# Tuning a minibinder against a PIN domain protein

The starting design is a 71-residue minibinder that rests its first and third helices, along with both terminal loops, against a PIN domain-containing protein from Bacteroidota. Nothing here is measured: structures and outcomes alike are computed predictions.

Target: MGVIFDTNILIAIVRAGDQSGILKYLNPVNSKVYISIVSEGEIKSLALQNKWGSNRINALERLLNQITIIDITNVGINTYSEIDSYSQLRNPSFKKYPFTTPRNMGKNDLWIASLAALLGLELVTADSDFDHLHDVFCDVKRIDQREFLPFFIKN

Starting design: MRRRYNLDQVILDQLLFIETLDPDEPAVRELRRAAERAQADPTEENLAEFHARFRDVFLAVLAREGLLARR

Predicted starting complex, target first:
Amino acid sequence: MGVIFDTNILIAIVRAGDQSGILKYLNPVNSKVYISIVSEGEIKSLALQNKWGSNRINALERLLNQITIIDITNVGINTYSEIDSYSQLRNPSFKKYPFTTPRNMGKNDLWIASLAALLGLELVTADSDFDHLHDVFCDVKRIDQREFLPFFIKN
Amino acid sequence: MRRRYNLDQVILDQLLFIETLDPDEPAVRELRRAAERAQADPTEENLAEFHARFRDVFLAVLAREGLLARR
């Protein structure tokens, strides 16, 4: 089994005072960890915007070296289109939906979800924006963000 | 039973990818067998084996093409 982290999970790991502890919490069975290259782009943009110091940059690079980072490819392009049209309640393959309000997913979130579906990965997120995909396109493990608090209160 | 739709378009992408590969390569043969088992009998075990083999072959191809950052 493998897991894919969304961008906000990745950010939480880099910002945690106890990086090893939060990683063990998020991935207790030590599955292989994946991210989309779009998440690397997003966290590096955040690092520039917030002027991260060398210690946090080094922590980010150490984390990224332990993770399998998947570049954008054309292999899952139909999967991307199926997820987006499904999320907007406008997919001809579906006669009924387990949700009622159209969702215009962020484009990077669509790439992340497409990898989860294509590769059979569990999508680990703190965001409700993926909830409608659970048991339809992939397994979604939604973490309550308040459960991260012990890993930020290190003292 | 079934945790997600057996969605034709997700499976189509997986099958299209497999069709680009050398069918005589042992890892590709085992992947095709796993796909056939999962189609014939879509248990969680058979789907998990298919996905694990698909990931291994997919990653090997991406590594050869330089599409894995942090190799």

In the binder's first helix, Asp13 hydrogen-bonds to target Asn78 and Thr79. In the third, Phe54 and Phe58 cover target Leu118 and Leu119. The N-terminal loop runs past target Asp135 to Asp139, and the C-terminal tail pairs its backbone with target Ile69 and Asp71.

Each mutant is made from the best design so far, called the parent sequence. Residues belong to the binder unless assigned to the target.

## 1. Mutant L67Y

In which direction does L67Y push predicted binding?

Result: Nowhere much, so the parent sequence stays. Leu67, in the tail, lies against target Asp71 and shares a backbone hydrogen bond with it. Tyrosine keeps the contact and loses the bond at no evident cost.

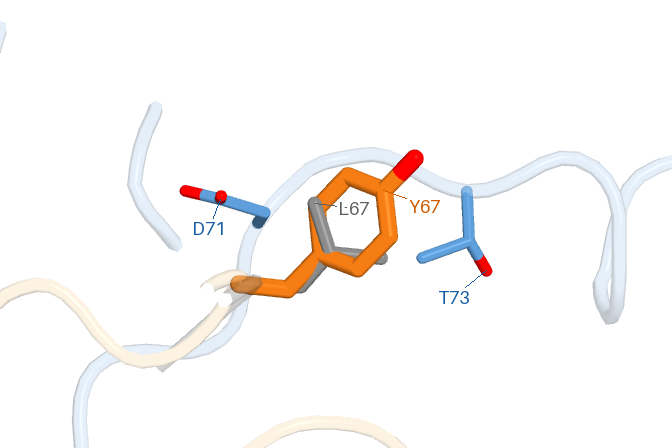
L67Y, with the old side chain in gray, the new one in orange, and target Asp71 and Thr73 in blue. Here and below, any dashes link polar atoms that lie close in one sampled model; some don't hold up in repeat predictions, and the text doesn't count them.

## 2. Mutant L7K, Q14H

Is the design a worse binder after L7K and Q14H?

Result: No, it is predicted to bind better, and both replacements are kept. Leu7, in the N-terminal loop, has no steady partner, whereas Lys7 reaches target Phe94, Val136 and Phe137. In the first helix, His14 preserves glutamine's hydrogen bond to the backbone of target Leu118 and also leans against that residue. Either added contact could account for the gain.

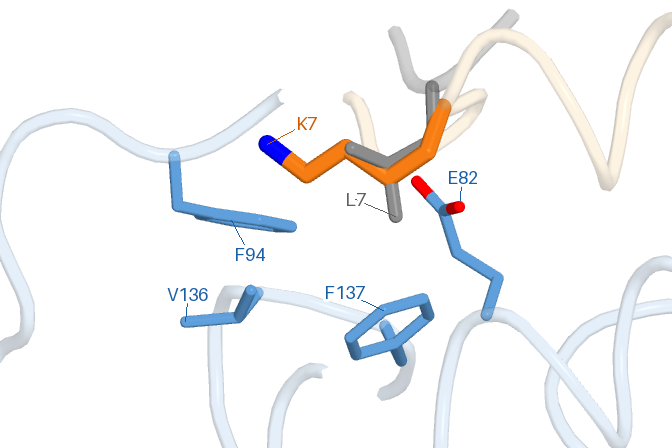
L7K near target Glu82, Phe94, Val136 and Phe137.

## 3. Mutant Y5V, V10H

Do Y5V and V10H weaken or strengthen binding?

Result: They weaken predicted binding and are dropped. Val5 still meets target Val136 and Phe137 but lacks tyrosine's reach to Cys138. His10 retains target Ala117 while losing Thr79 and Phe137, and Lys7 loses contacts too. The loop seems less well seated, though neither replacement can be singled out.

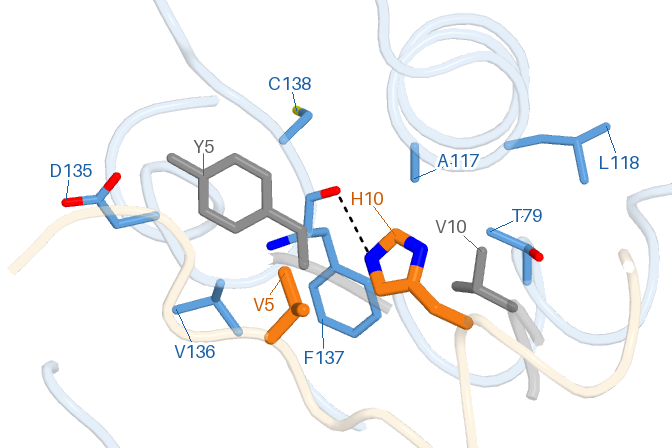
Y5V and V10H with target Thr79, Ala117, Val136, Phe137 and Cys138.

## 4. Mutant N6M

Would you expect N6M to loosen the binder's hold?

Result: No, the modelled hold is about the same, and the parent sequence stands. Neither asparagine nor methionine finds a steady target partner from this loop position, which probably explains why the swap matters little here.

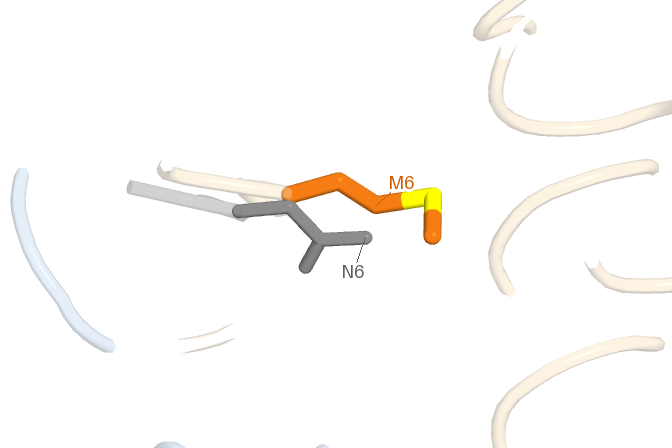
N6M, with no target residue near enough to draw.

## 5. Mutant A69W

Which way does A69W move binding?

Result: Predicted binding stays put, and the replacement is not kept. Like alanine, tryptophan in the tail touches target Ile69 and bonds to its backbone. It adds a hydrogen bond to target Asp71, while contacts shuffle in the N-terminal loop, without net benefit.

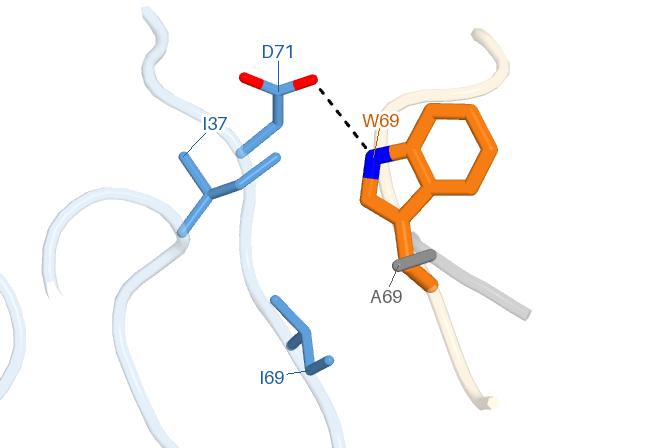
A69W beside target Ile37, Ile69 and Asp71.

## 6. Mutant L62V

Does L62V make a worse binder than the parent sequence?

Result: No, computed binding is about equal, so Leu62 remains. This third-helix leucine only grazes target Ile70 and Thr73, and valine still brushes the latter. There seems to be little contact to lose.

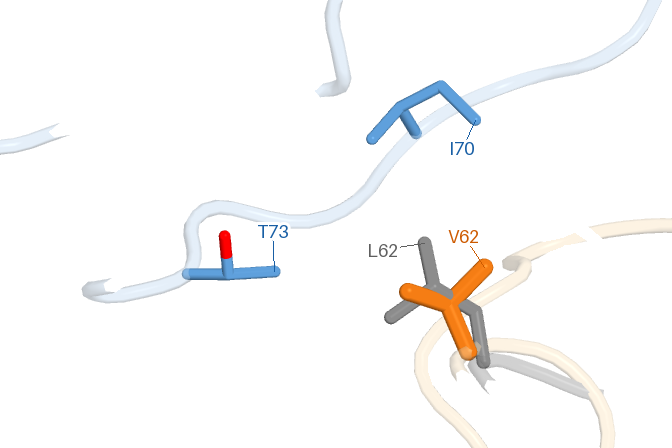
L62V near target Ile70 and Thr73.

## 7. Mutant F58R

Does F58R weaken or strengthen binding?

Result: It weakens predicted binding greatly and is discarded. Phe58 extends from the third helix onto target Ile70, Val75 and Leu119. With arginine, the binder can no longer be placed reliably. Burying a charge among these nonpolar side chains is the likely problem.

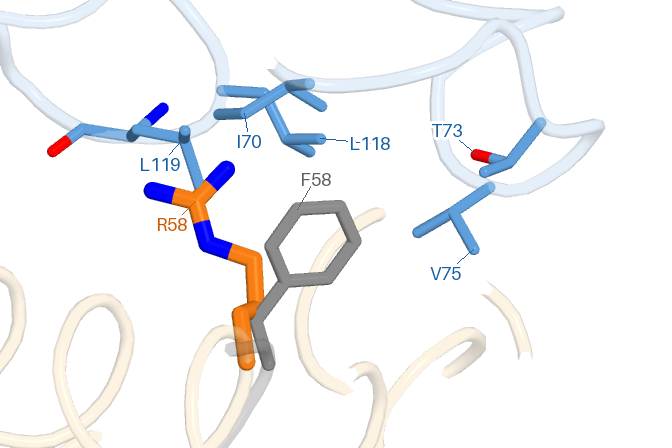
F58R laid onto the parent's pose, with target Ile70, Val75, Leu118 and Leu119.

## 8. Mutant R55V

Would you expect R55V to loosen the grip on the target?

Result: No, the predicted grip is essentially unchanged, and the parent sequence stays. Arg55, in the third helix, contacts target Tyr34 and Leu119 and hydrogen-bonds to the latter's backbone. Valine retains only the packing against that leucine, suggesting that the rest is dispensable.

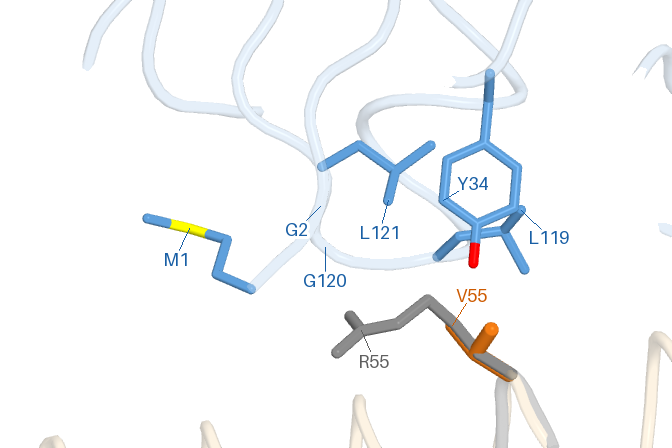
R55V near target Tyr34, Leu119 and Gly120.

## 9. Mutant V10I, R55K, F58R

In which direction do V10I, R55K and F58R push binding?

Result: Far downward in the prediction, and none is kept. In the parent, Val10 meets target Thr79, Ala117 and Phe137, while Arg55 and Phe58 share target Leu119. The mutant's placement is too uncertain to give new contacts. F58R does similar damage alone, so this says little about the other two.

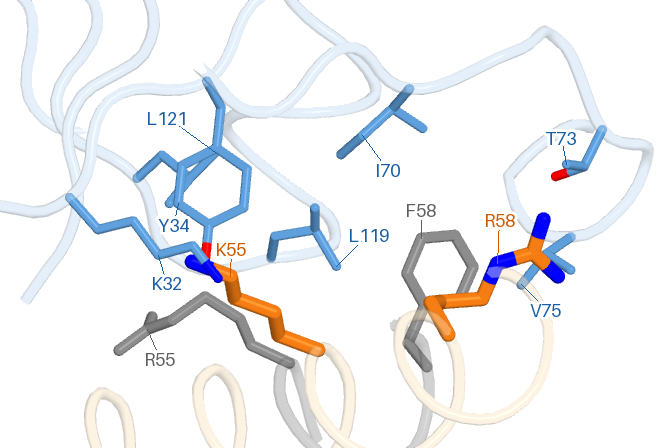
R55K and F58R laid onto the parent's pose, with target Tyr34, Ile70, Val75 and Leu119.

## 10. Mutant Y5K

Is the binder worse off after Y5K?

Result: No, it is predicted to bind better and becomes the parent sequence. Tyr5 lies against target Val136, Phe137 and Cys138, whereas Lys5 forms a salt bridge with target Asp135. Neighbouring Asn6 gains a backbone hydrogen bond to target Val136. A positive charge appears to suit this acidic spot and may help reseat the loop.

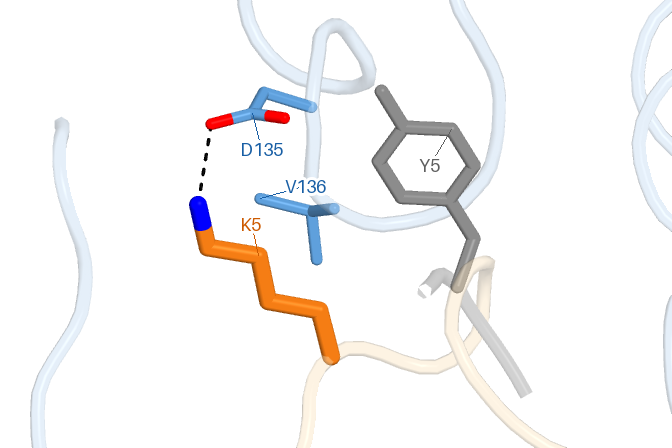
Y5K by target Asp135 and Val136, with the old binder laid onto the new pose.

## 11. Mutant N6M, F58Y

Do N6M and F58Y together strengthen binding or weaken it?

Result: They weaken computed binding and are set aside. Met6 loses asparagine's contacts with target Val136 and Phe137, and the Lys5 salt bridge disappears. Tyr58 gains a hydrogen bond to target Thr73 but gives up target Ile70 and Leu118. The cost could arise at either site.

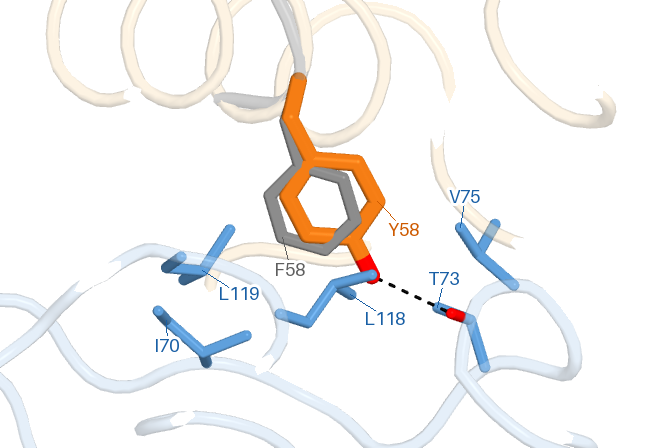
F58Y among target Ile70, Thr73, Val75, Leu118 and Leu119.

## 12. Mutant F58Y, A69R

Would you expect F58Y with A69R to loosen the hold?

Result: No, the predicted hold is much the same, and neither is adopted. Tyr58 again bonds to target Thr73 and leaves Ile70, but this time keeps target Leu118. Arg69 gains a salt bridge to target Glu40 as Arg70 loses its bridges to target Glu40 and Glu61, so gains and losses may cancel.

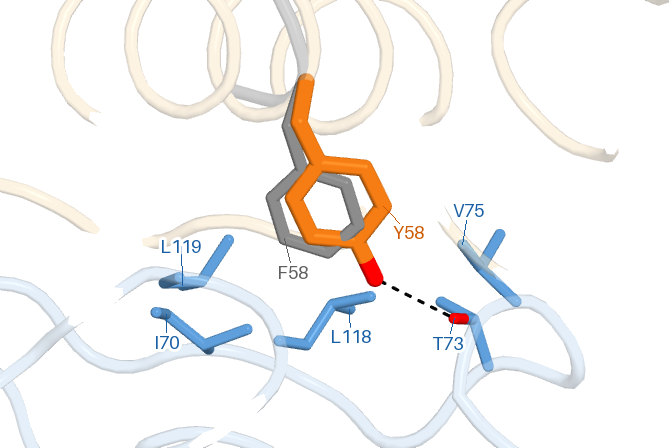
F58Y beside target Thr73, Val75, Leu118 and Leu119.

## 13. Mutant A69R

Which way does A69R push binding on its own?

Result: Computed binding stays level, as does the choice of parent sequence. Arg69 preserves alanine's backbone bond to target Ile69 and again takes over target Glu40 from Arg70. Passing a salt bridge between neighbours apparently adds little.

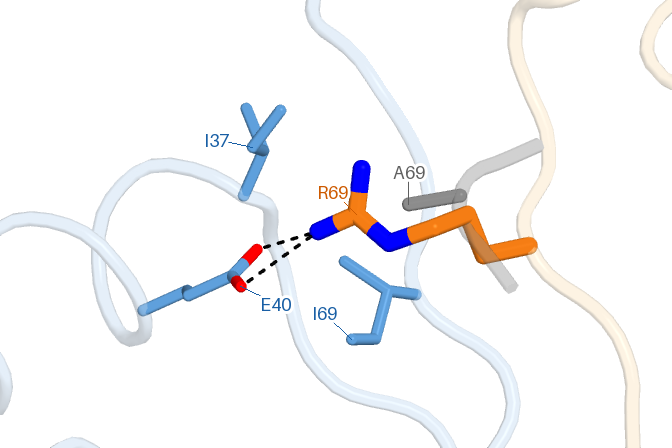
A69R near target Ile37, Glu40 and Ile69.

## 14. Mutant N6M, Q9E, A69R

Is the design a worse binder after N6M, Q9E and A69R?

Result: No, it is predicted to bind better, and all three enter the parent sequence. Met6 keeps asparagine's backbone bond to target Val136 and its contact with Phe137, and adds target Glu82 and Phe94. Nearby, Arg3 meets target Pro98, and Arg4 engages target Ser93 and Phe94. Arg69 again bridges to target Glu40.

Neither Gln9 nor Glu9 has a steady target contact, so contacts do not explain any role for Q9E. The other two replacements are neutral alone, N6M on an earlier parent, and the gain can be credited only to the combination.

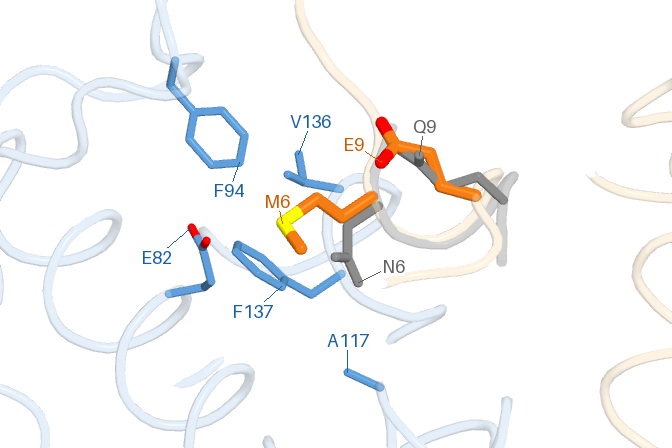
N6M and Q9E with target Glu82, Phe94, Val136 and Phe137.

## 15. Mutant D13H, R55H, L68V

Do D13H, R55H and L68V weaken or strengthen binding?

Result: They weaken predicted binding sharply and are rejected. The mutant has no dependable placement. In the parent, Asp13 hydrogen-bonds to the backbone of target Ile77, Asn78 and Thr79 and to the last two side chains. Arg55 holds target Leu119, and Leu68 touches target Thr68 and Ile70.

Aspartate is well suited to capping exposed backbone amides at the start of a helix, as Asp13 seems to do for the target. Its loss is a plausible cause, though this mutant does not isolate it.

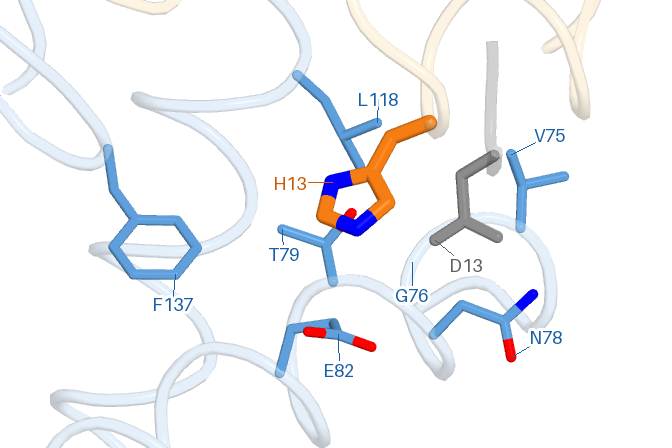
D13H near target Val75, Gly76, Asn78 and Thr79.

## 16. Mutant I11Y, H14D, H51I

Would you expect I11Y, H14D and H51I to loosen the hold?

Result: Yes, the modelled hold loosens greatly, and none is kept. In the loop, Tyr11 adds target Ala117 and Leu118 to isoleucine's contact with Thr79. Asp14 loses histidine's hydrogen bond to target Leu118 and hardly reaches it. Ile51, in the third helix, only skims target Leu119 and Gly120, whereas His51 rests on the glycine. A carboxylate near leucine may be costly, but the three effects cannot be separated.

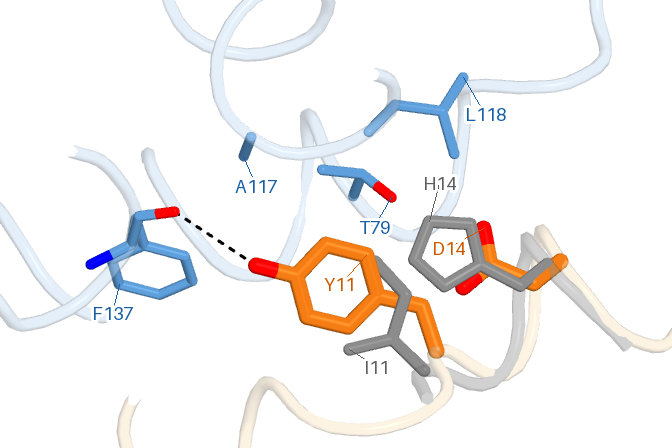
I11Y and H14D with target Thr79, Ala117, Leu118 and Phe137.

## 17. Mutant F58V

In which direction does F58V push binding?

Result: Nowhere appreciable in the prediction, so Phe58 stays. Phenylalanine covers target Val75, Leu118 and Leu119, while valine makes only glancing contact with the first and last. The full ring appears unnecessary when the substitute is nonpolar.

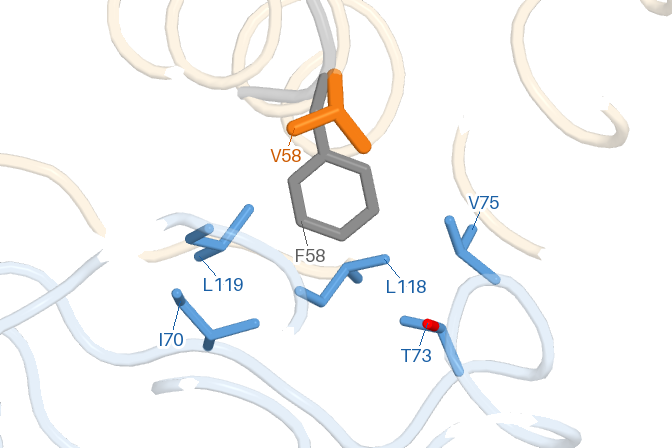
F58V facing target Val75, Leu118 and Leu119.

## 18. Mutant F58H

Does F58H leave a worse binder than the parent sequence?

Result: Yes, it is predicted to bind far worse and is dropped. Histidine still touches target Val75 and Leu119 but loses Leu118, and Arg3 and Arg4 leave target Pro98, Ser93 and Phe94. Since valine is tolerated with less contact, polarity is a likelier explanation than lost packing.

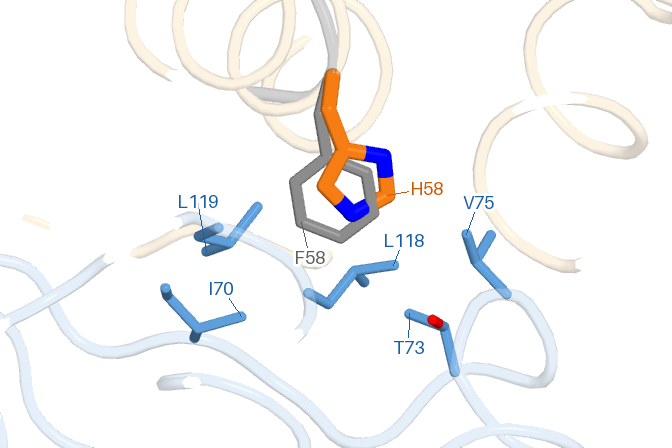
F58H among target Ile70, Val75, Leu118 and Leu119.

## 19. Mutant L12A, R55I

Do L12A and R55I weaken or strengthen binding?

Result: They weaken computed binding greatly and are not kept. In the first helix, Ala12 loses leucine's contact with target Asn78. Ile55 touches target Tyr34 and Leu119 but lacks arginine's hydrogen bond. Arg3 leaves target Pro98, and Arg4 switches to target Asp135 and Asp139. The earlier tolerance of R55V casts some suspicion on L12A, but the contacts do not clearly explain so large a loss.

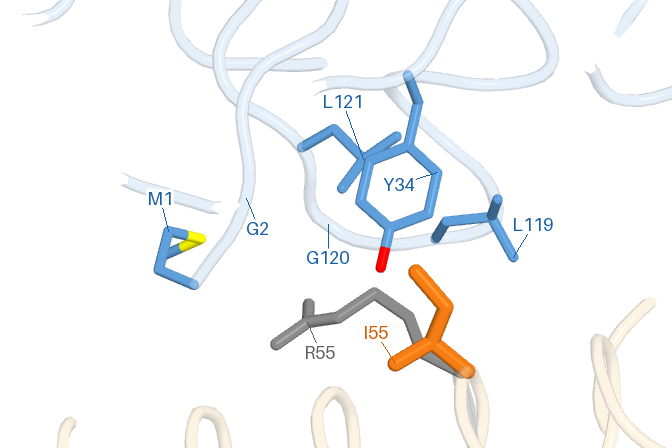
R55I near target Tyr34, Leu119 and Gly120.

## The best design

Mutant 14 is the best overall, carrying Y5K, N6M, L7K, Q9E, Q14H and A69R. It is predicted to bind far better than the starting design, and its interface is modelled with confidence.

Final design: MRRRKMKDEVILDHLLFIETLDPDEPAVRELRRAAERAQADPTEENLAEFHARFRDVFLAVLAREGLLRRR

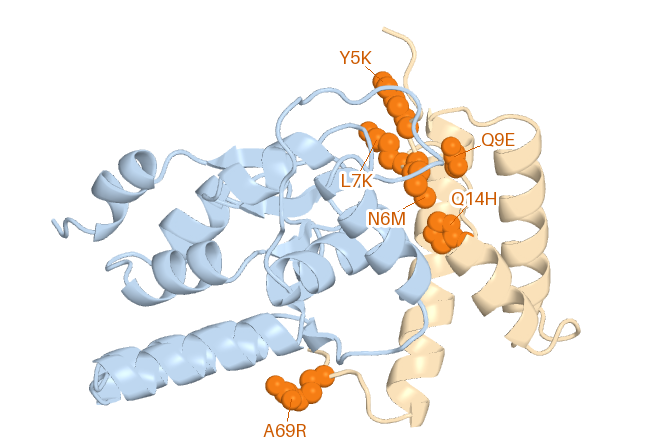
The final complex, with the target in pale blue, the binder in pale orange and the side chains that differ from the start as orange spheres.

## What this target wants from a binder

The predictions favor a nonpolar cover over target Val75, Leu118 and Leu119, supplied by Phe17, Phe54 and Phe58. Position 58 accepts valine, and tyrosine in one of two combinations, but arginine and histidine are best avoided. Beside this patch, the predictions favor keeping Asp13 against target Ile77 to Thr79, Leu12 against target Asn78, and His14 against target Leu118, although that evidence comes from combined replacements.

Every predicted improvement includes a change in the N-terminal loop. The favored version has lysines at positions 5 and 7 for target Asp135 and Asp139, backbone bonds to target Val136, and Met6 against target Phe94 and Phe137. That methionine accompanies a gain only alongside Glu9 and Arg69.

The tail adds backbone pairing with target Ile69 and Asp71. The single replacements tried at binder positions 55, 62, 67 and 69 change predicted binding little, even when they add a hydrogen bond or salt bridge, so a new contact is best weighed against what shifts elsewhere.